# Nanobody designs against RaiA

The target is the ribosome-associated translation inhibitor RaiA from Actinomycetota, or possibly one domain of it.

Target sequence: MRIEVRGRNVEVTDEMREQVTQKFKRIGQQLSPLARVEVVLSEEQNPAIADKCVAEATLQMKGATLHAHEATPEMTHTIHELAEDVGRQVKRHREKRRKRSRTRRLVNEMRGRPPGGASASL

Starting nanobody, numbered sequentially along the chain: QVQLVESGGGLVQPRGSLRLSCAASGFVSYIAMMSWYRQAPGKEREMVSTILISKGRTNYSDSVKGRFTISRDNAKNTVYLHMNSLKPEDTAVYYCNAHTMYGDPWGQGTQVTVSS

The two are predicted to dock like this:
């Protein structure tokens, strides 16, 4: 999985980049190597806003685009919460795909179609 | 791109109540936080309330705490500001703001006037 980390109103330190990369590399192990995630780290500029450390992710994968966002007072916590949310969404998506694939195989077997064939009858 | 449209402003008596709405459209899945701000004539724009979209955690300025409540309806992509026990000092243009991956758009504002 390709992982891009970008800052908006915040300097992305090597530590922040390493934390994001490590967390999302684990998530990417469940996905195609063609999957891509952009993570944007930002700070809310208004001092009255306690949850100033914002992190957002857009994960592009086969058949879906997933979005997540989190904010807490501390960027380390925000990145952790973001990764947990993305991980849950990926798990939910993989379970839906597994069920659909099983159902398609059964239907194809009932109709005499070869399973997993490149049905270019698109 | 996110567009924000405020509504619900108007003229109200002291100790009255009013509900503001901020409807979001466009790339709404990019919104991490929505906020209400207000600006009285001759004053700087100030934060009134915030809500985190994912977890629903809210914050309030001290001047409105206990009188105002922010809430969300994610199905409608709308945030509300329920204003109770209104005071003449609450007279301002109220603005909706969103914190997103690509920018922090503002609505056009809605006027709230609390008259004696």
């Amino acid at each position: 999985m390709r992982i891009e980390v970008r800052g908006r109103n915040v300097e992305v330190t090597d530590e922040m980049r390493e934390q994001v990369t490590q967390k999302f590399k684990r998530i990417g192990q469940q996905l195609s190597p063609l999957a891509r995630v952009e993570v944007v780290l930002s700070e809310e500029q208004n001092p009255a806003i306690a949850d100033k450390c914002v992190a957002e992710a857009t994960l592009q994968m086969k058949g879906a685009t997933l979005h997540a966002h989190e904010a807490t007072p501390e960027m380390t916590h925000t990145i952790h919460e973001l990764a947990e949310d993305v991980g849950r969404q990926v798990k939910r998506h993989r379970e839906k795909r597994r069920k659909r694939s099983r159902t398609r195989r059964l239907v194809n077997e009932m109709r005499g179609r070869p399973p997993g064939g490149a049905s270019a009858s698109l | 791109q996110v567009q924000l449209v405020e509504s619900g402003g108007g003229l109200v008596q002291p100790r009255g109540s009013l509900r503001l709405s901020c409807a979001a459209s466009g790339f709404v899945s990019y919104i991490a936080m929505m906020s209400w701000y207000r600006q009285a004539p001759g004053k700087e724009r100030e934060m009134v309330s915030t809500i985190l979209i994912s977890k629903g955690r809210t914050n309030y300025s001290d001047s409105v705490k206990g009188r105002f409540t922010i809430s969300r309806d994610n199905a409608k992509n709308t945030v509300y500001l329920h204003m109770n026990s209104l005071k003449p000092e609450d007279t301002a243009v109220y603005y909706c703001n969103a914190h997103t991956m690509y920018g922090d758009p503002w609505g056009q504002g809605t006027q709230v006037t609390v008259s004696s």

All structures and binding effects described here come from computation, and none has been measured.

## 1. R57H

The CDR2 swap R57H is predicted to be damaging. In the starting nanobody, R57 forms a salt bridge with D51 in a target loop and a hydrogen bond to the backbone of target A71. Histidine is shorter and mostly uncharged, so it probably cannot replace the ion pair. The mutant has no reliable binding pose, and R57 stays.

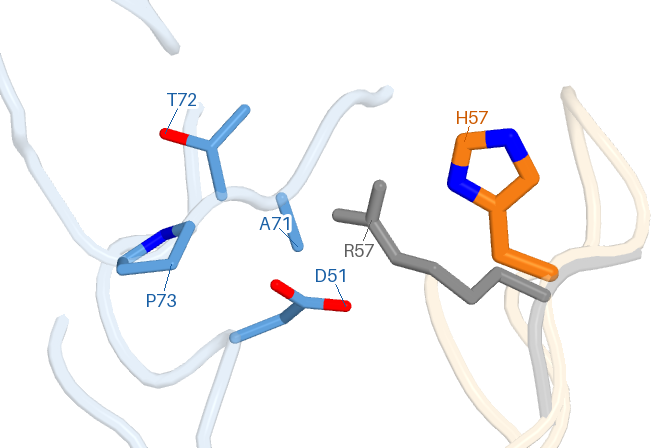
R57H near target D51, A71, T72 and P73, with the old side chain in gray, the new one in orange and target residues in blue. Dashes in these pictures mark polar contacts in a single prediction; some don't hold up in repeat predictions, and the text doesn't count them.

## 2. Y30W

With Y30W in CDR1, predicted affinity rises. Y30 packs against H67 on a target strand, whereas W30 only grazes target E56. A larger ring offers more surface to bury, but the modelled contacts do not account for the gain. This mutant becomes the best design so far.

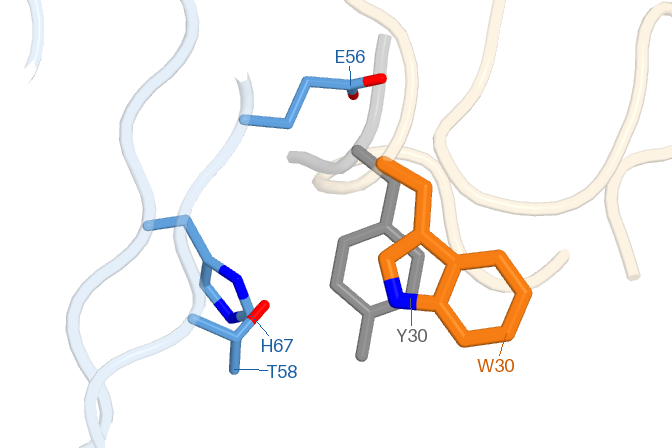
Y30W beside target E56, T58 and H67.

## 3. T100I

T100I, in CDR3, makes the modelled interaction much weaker. T100 hydrogen-bonds through its backbone to target R8, and the mutant cannot be placed on the target with confidence. Isoleucine has the same backbone groups, so the cause is unclear; the extra bulk or the missing hydroxyl may disturb the loop that presents them. T100 is kept.

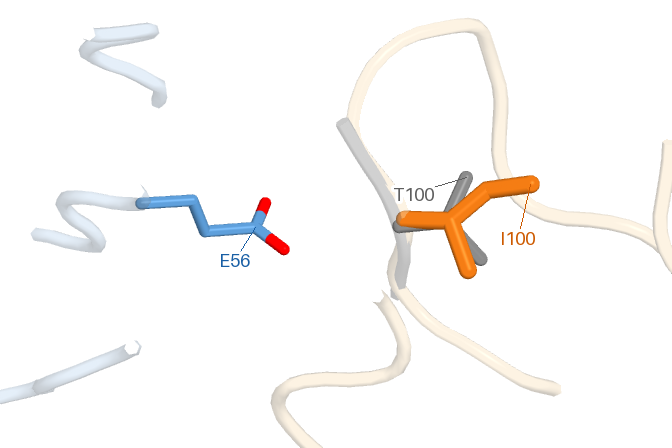
T100I near target E56, with the mutant laid onto the earlier design's pose.

## 4. K55R/H99F

Combining K55R in CDR2 with H99F in CDR3 is predicted to be severely damaging. K55 forms salt bridges with target E70 and with E81 on a target helix. H99 hydrogen-bonds to target S42 and E44 and packs against E44 and V54.

No dependable pose emerges for the mutant. Arginine preserves the charge at 55, while phenylalanine cannot make histidine's side-chain hydrogen bonds. That makes H99F the likelier cause, though the pair does not establish it. Neither swap is kept.

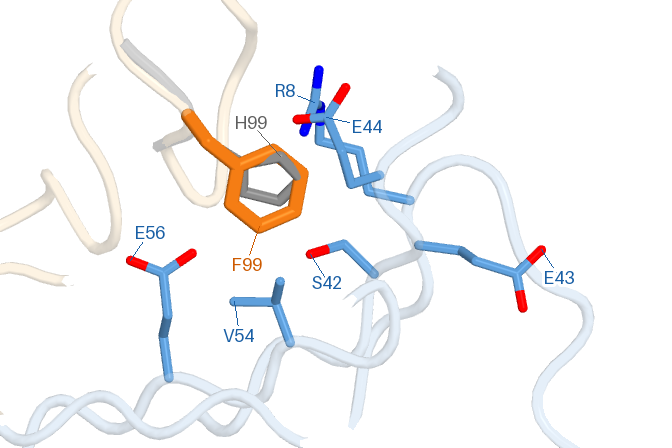
H99F among target R8, S42, E44, V54 and E56, with the mutant overlaid on the earlier design's pose.

## 5. Y102R

Predicted affinity falls with Y102R in CDR3. Y102 lies against target R6 and hydrogen-bonds to target E38, both on strands. Arginine might seem a natural partner for E38, but R102 forms no salt bridge and merely brushes target R8. With the target's own arginines nearby, a neutral ring bearing a hydroxyl seems a better fit than another positive charge. Y102 stays.

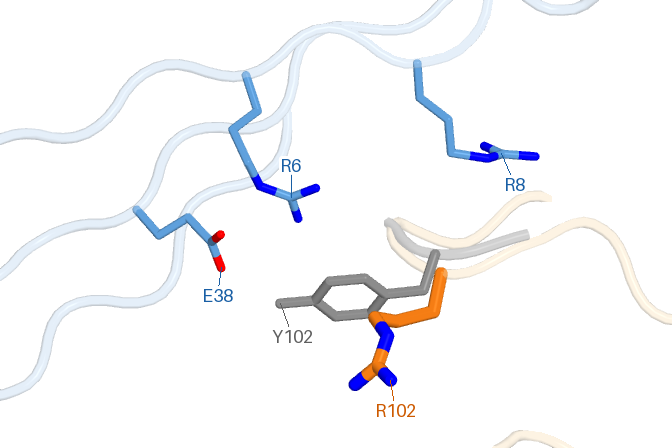
Y102R near target R6, R8 and E38.

## 6. L52F/H99R

L52F in CDR2 together with H99R in CDR3 is predicted to be advantageous. L52 packs on target A71, and the larger F52 extends that packing to I49, D51 and V54. R99 retains histidine's hydrogen bond to target S42 and its contact with V54, and forms salt bridges with E44 and E56, although it sits close to the like-charged target R8.

Neighbouring contacts shift too. Binder M33 moves from target I49 to E44, binder M47 gains packing on N46, and binder S54 gains a hydrogen bond to E70. Binder Y37 loses its hydrogen bond to target N46, and Y102 leaves target R6.

Broader packing and a positive charge among glutamates could each help, and their shares cannot be separated. The double mutant is now the best design so far.

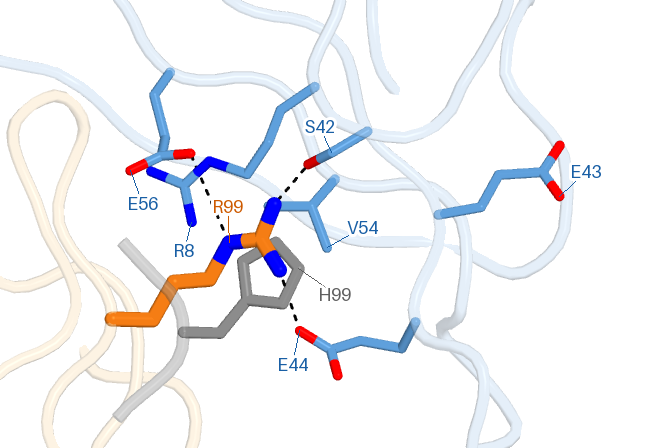
H99R among target R8, S42, E44, V54 and E56.

## 7. S29V/R57P

The modelled interaction gets weaker with S29V in CDR1 and R57P in CDR2. V29 packs on target H67, where serine only skims H67 and H69. Proline, however, gives up the R57 salt bridge and hardly reaches target D51. Binder I53 and S54 also stop packing on target H69, and S54 loses its hydrogen bond to E70.

The missing charge and proline's constraint on the CDR2 backbone plausibly outweigh any gain at 29, consistent with the predicted cost of R57H. Both swaps are dropped.

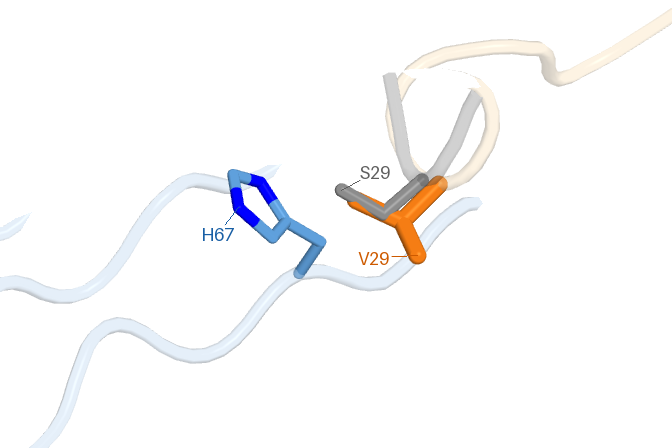
S29V next to target H67.

## 8. R99Y

Predicted affinity falls sharply with the CDR3 swap R99Y. It removes the arginine that pairs with target E44 and E56 and hydrogen-bonds to S42, and the mutant's pose is uncertain. Tyrosine would relieve the like-charge contact with target R8, but that apparently does not make up for placing a bulky, neutral ring among the glutamates. R99 is retained.

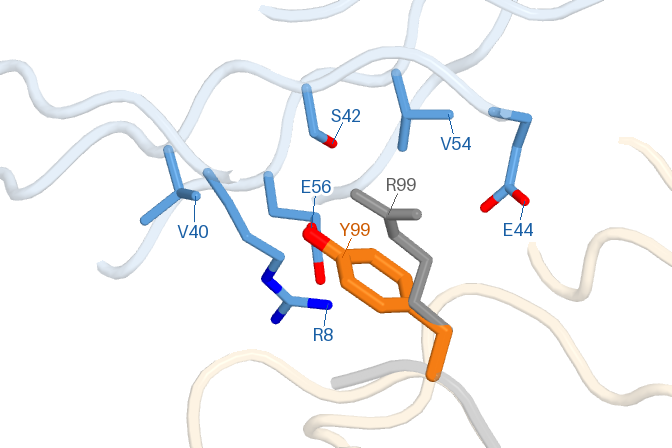
R99Y near target R8, S42, E44, V54 and E56, with the mutant laid onto the earlier design's pose.

## 9. I31N/F52Y

I31N in CDR1 with F52Y in CDR2 is predicted to be highly damaging. I31 makes a backbone hydrogen bond to target H69, and F52 packs against target I49, D51, V54 and A71. The mutant finds no convincing pose.

Both swaps add polarity to a hydrophobic side chain. Asparagine might unsettle CDR1, and tyrosine's hydroxyl might lack room or a partner, but either could be responsible. Neither is carried forward.

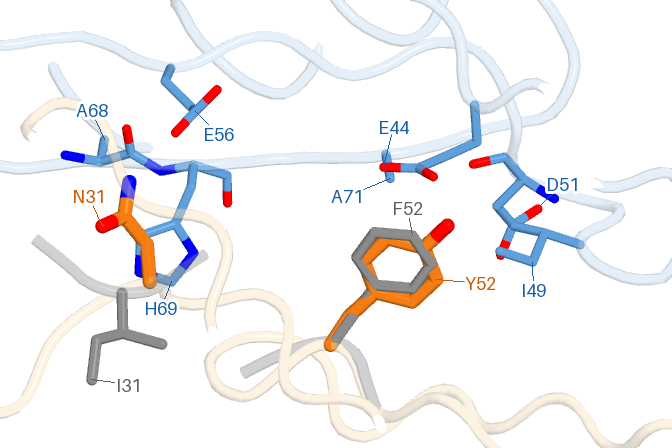
I31N and F52Y with target E44, I49, D51, E56, H69 and A71, the mutant overlaid on the earlier design's pose.

## 10. I31R

On its own, I31R in CDR1 greatly weakens the modelled interaction. The mutant has no trustworthy pose, even though I31 contacts target H69 through its backbone, which arginine could also do in principle. The hydrophobic side chain may hold CDR1 in the shape that this bond requires, an idea that also fits I31N/F52Y. I31 stays.

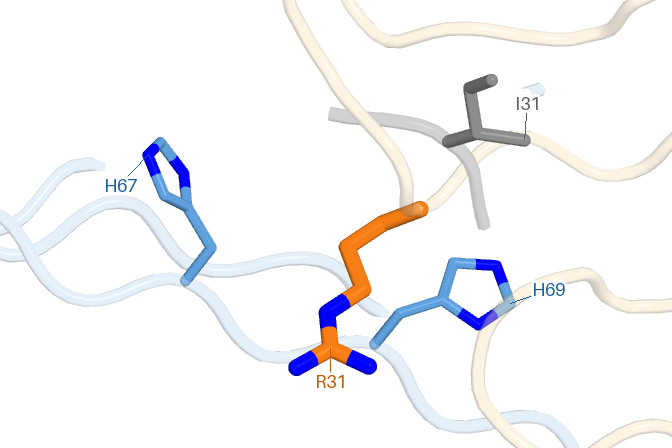
I31R beside target H67 and H69.

## 11. W30H/M101H

Predicted affinity drops steeply for W30H in CDR1 plus M101H in CDR3. In the best design so far, W30 packs on target H67. M101 makes backbone hydrogen bonds to target R6 and E56 and lies across the strand residues E38, V40, E56, A57 and T58.

The mutant's placement is unresolved. A rigid, polar histidine may follow that surface less well than flexible methionine, though the smaller ring at 30 could also contribute. Both swaps are discarded.

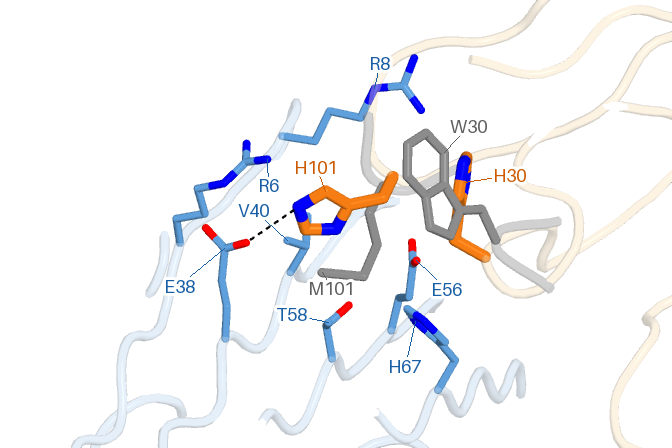
W30H and M101H with target R6, E38, V40, E56, T58 and H67.

## 12. K55R/M101F

K55R in CDR2 paired with M101F in CDR3 is predicted to be very damaging. The swaps replace the lysine that bridges target E70 and E81 and the methionine that covers the strands around target V40. No reliable pose results.

Phenylalanine is hydrophobic, so if 101 is the cause, shape probably matters as well as polarity. K55R has only appeared alongside another swap, and its own effect is unknown. The best design so far is unchanged.

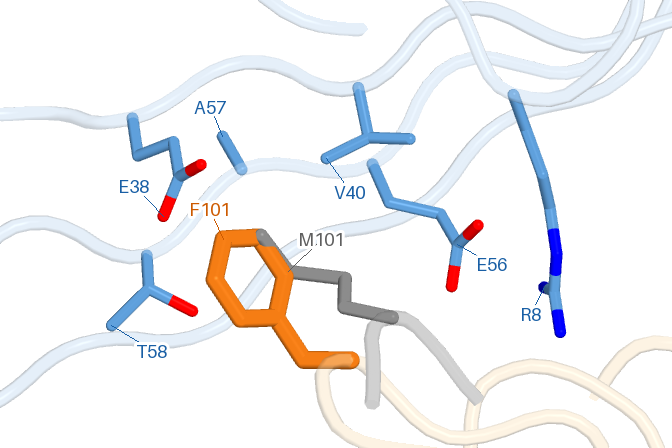
M101F against target E38, V40, E56, A57 and T58.

## 13. R57Y/R99Y

The modelled interaction is far weaker with R57Y in CDR2 and R99Y in CDR3. Neutral rings replace the arginines that pair with target D51 and with target E44 and E56, and the mutant cannot be positioned with any certainty. R99Y alone already carries a large predicted penalty, so this result says little about R57Y. Both arginines stay.

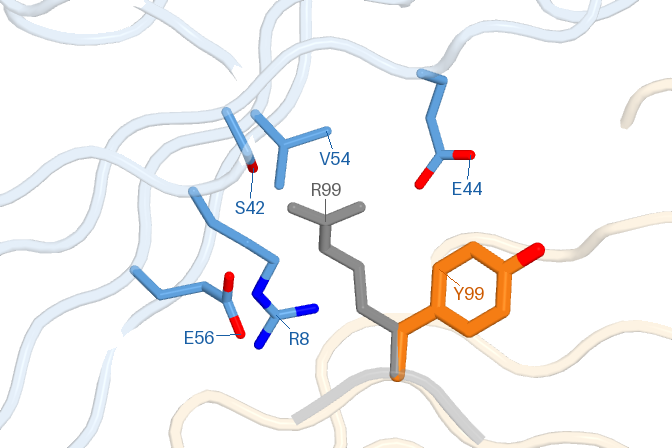
R99Y near target S42, E44, V54 and E56, with the mutant superposed on the earlier design's pose.

## 14. D104E

Predicted affinity falls with D104E in CDR3. Glutamate keeps the salt bridge that D104 makes with target R8, and binder M101 even gains a backbone hydrogen bond to R8. These contacts do not explain the decline, although a longer, more flexible side chain may cost more to fix in place. D104 is kept.

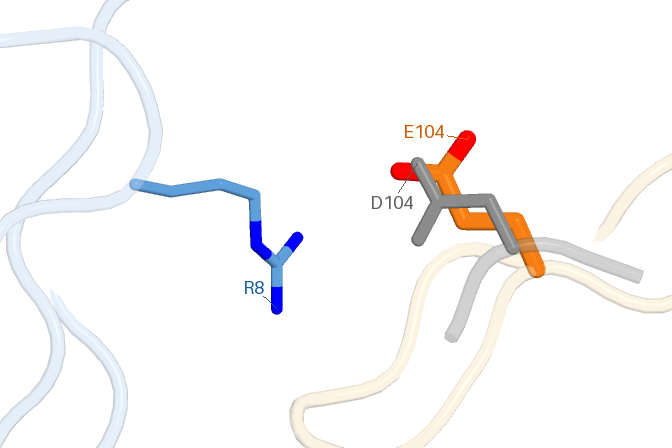
D104E facing target R8.

## 15. I53V/S54L

The adjacent CDR2 swaps I53V/S54L are predicted to be strongly damaging. Both positions still pack on target H69, but leucine loses the hydrogen bonds that S54 makes to the H69 backbone and to target E70. Further off, binder K55 loses its salt bridge with target E81, F52 leaves target V54, and M47 leaves target N46.

Replacing a small hydrogen-bonding residue with a bulky hydrophobe may displace CDR2, though a contribution from I53V cannot be excluded. Neither swap is adopted.

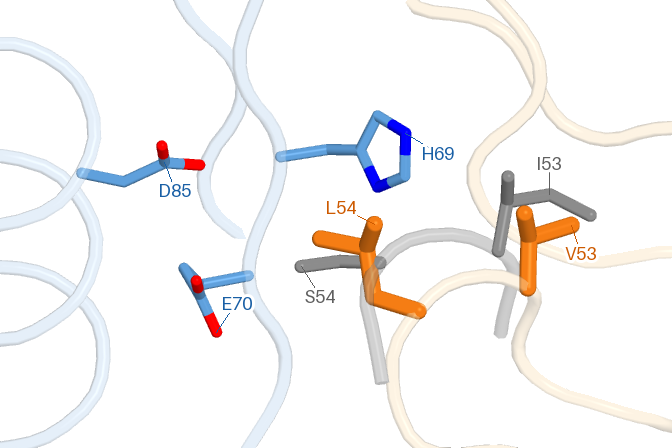
I53V and S54L near target H69, E70 and D85.

## 16. W30L/M33R

With W30L/M33R, both in CDR1, the modelled interaction gets stronger. L30 packs on target H67 as tryptophan does, so that contact needs no aromatic ring. M33 only packs against target E44, while R33 forms a salt bridge with it.

Binder N59 gains a hydrogen bond to the backbone of target A48, and Y102 has its hydrogen bond to target E38 again. F52 loses contact with target V54, and R57 packs less on D51 while keeping its salt bridge. The added charge beside E44 is a plausible source of the gain, but is not tested alone. This mutant becomes the best design so far.

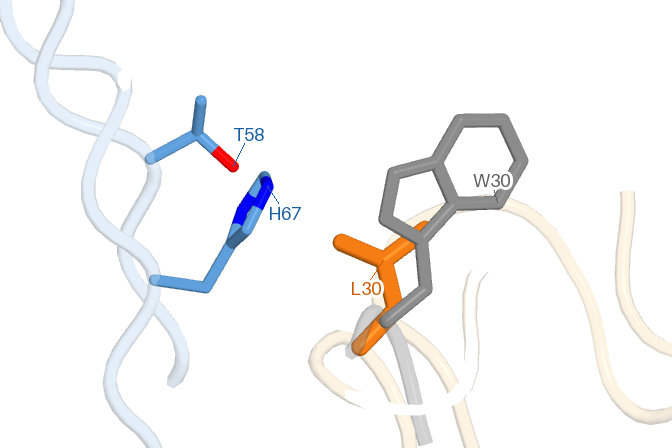
W30L beside target T58 and H67.

## 17. A32S/R99F

A32S in CDR1 with R99F in CDR3 brings a large fall in predicted affinity. A32 packs against target E56 and H69, while R99, still close to target R8, now pairs only with E44. The mutant yields no credible pose. The result fits the other mutants with phenylalanine or tyrosine at 99, and leaves the effect of serine at 32 open. Neither swap is kept.

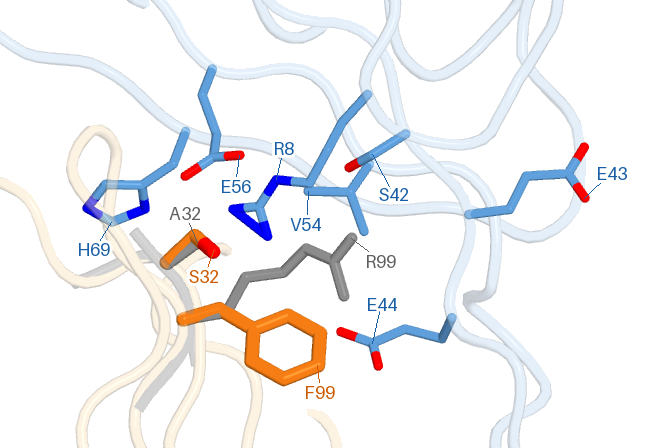
A32S and R99F with target R8, S42, E44, V54, E56 and H69, the mutant laid onto the earlier design's pose.

## The best design and what RaiA asks of a binder

The best design overall comes from mutant 16 and differs from the start by Y30L/M33R/L52F/H99R. It is predicted to bind much more strongly than the starting nanobody, with a confidently modelled interface.

Its sequence: QVQLVESGGGLVQPRGSLRLSCAASGFVSLIARMSWYRQAPGKEREMVSTIFISKGRTNYSDSVKGRFTISRDNAKNTVYLHMNSLKPEDTAVYYCNARTMYGDPWGQGTQVTVSS

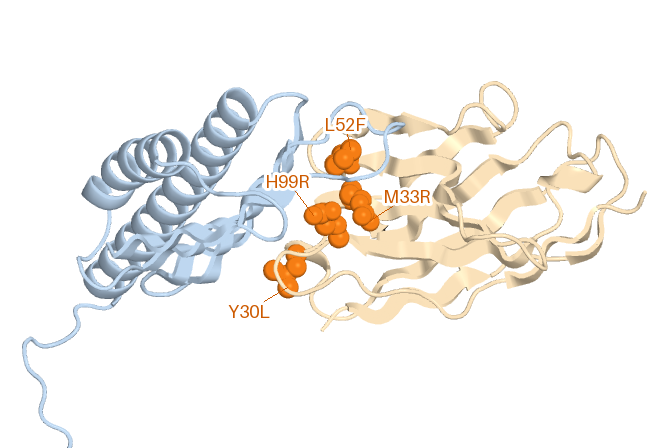
The whole final complex, with the target in pale blue, the binder in pale orange and side chains that differ from the start as orange spheres.

The predictions favor positive side chains facing the target's acidic residues: binder R33 and R99 at E44, R57 at D51, and K55 at E70 and E81. Near target R6 and R8 the preference changes. There they favor a short acid, binder D104, paired with R8, and a neutral Y102 hydrogen-bonded to target E38.

For packing, the favored design uses a flexible methionine at 101 across the target strands around V40, phenylalanine at 52 against target I49, D51 and A71, and a hydrophobic residue at 30 against target H67. Small residues, A32 and S54, sit against target H69, with the serine also bonding to E70. Binder I31 and T100 are worth keeping even though their contacts run through the backbone.

The clearest things to avoid, each predicted to be damaging alone, are I31R, R57H, R99Y, T100I, Y102R and D104E. Phenylalanine at 99, rings at 101, proline at 57, leucine at 54 and tyrosine at 52 also look unfavorable, but the evidence against them comes only from double mutants.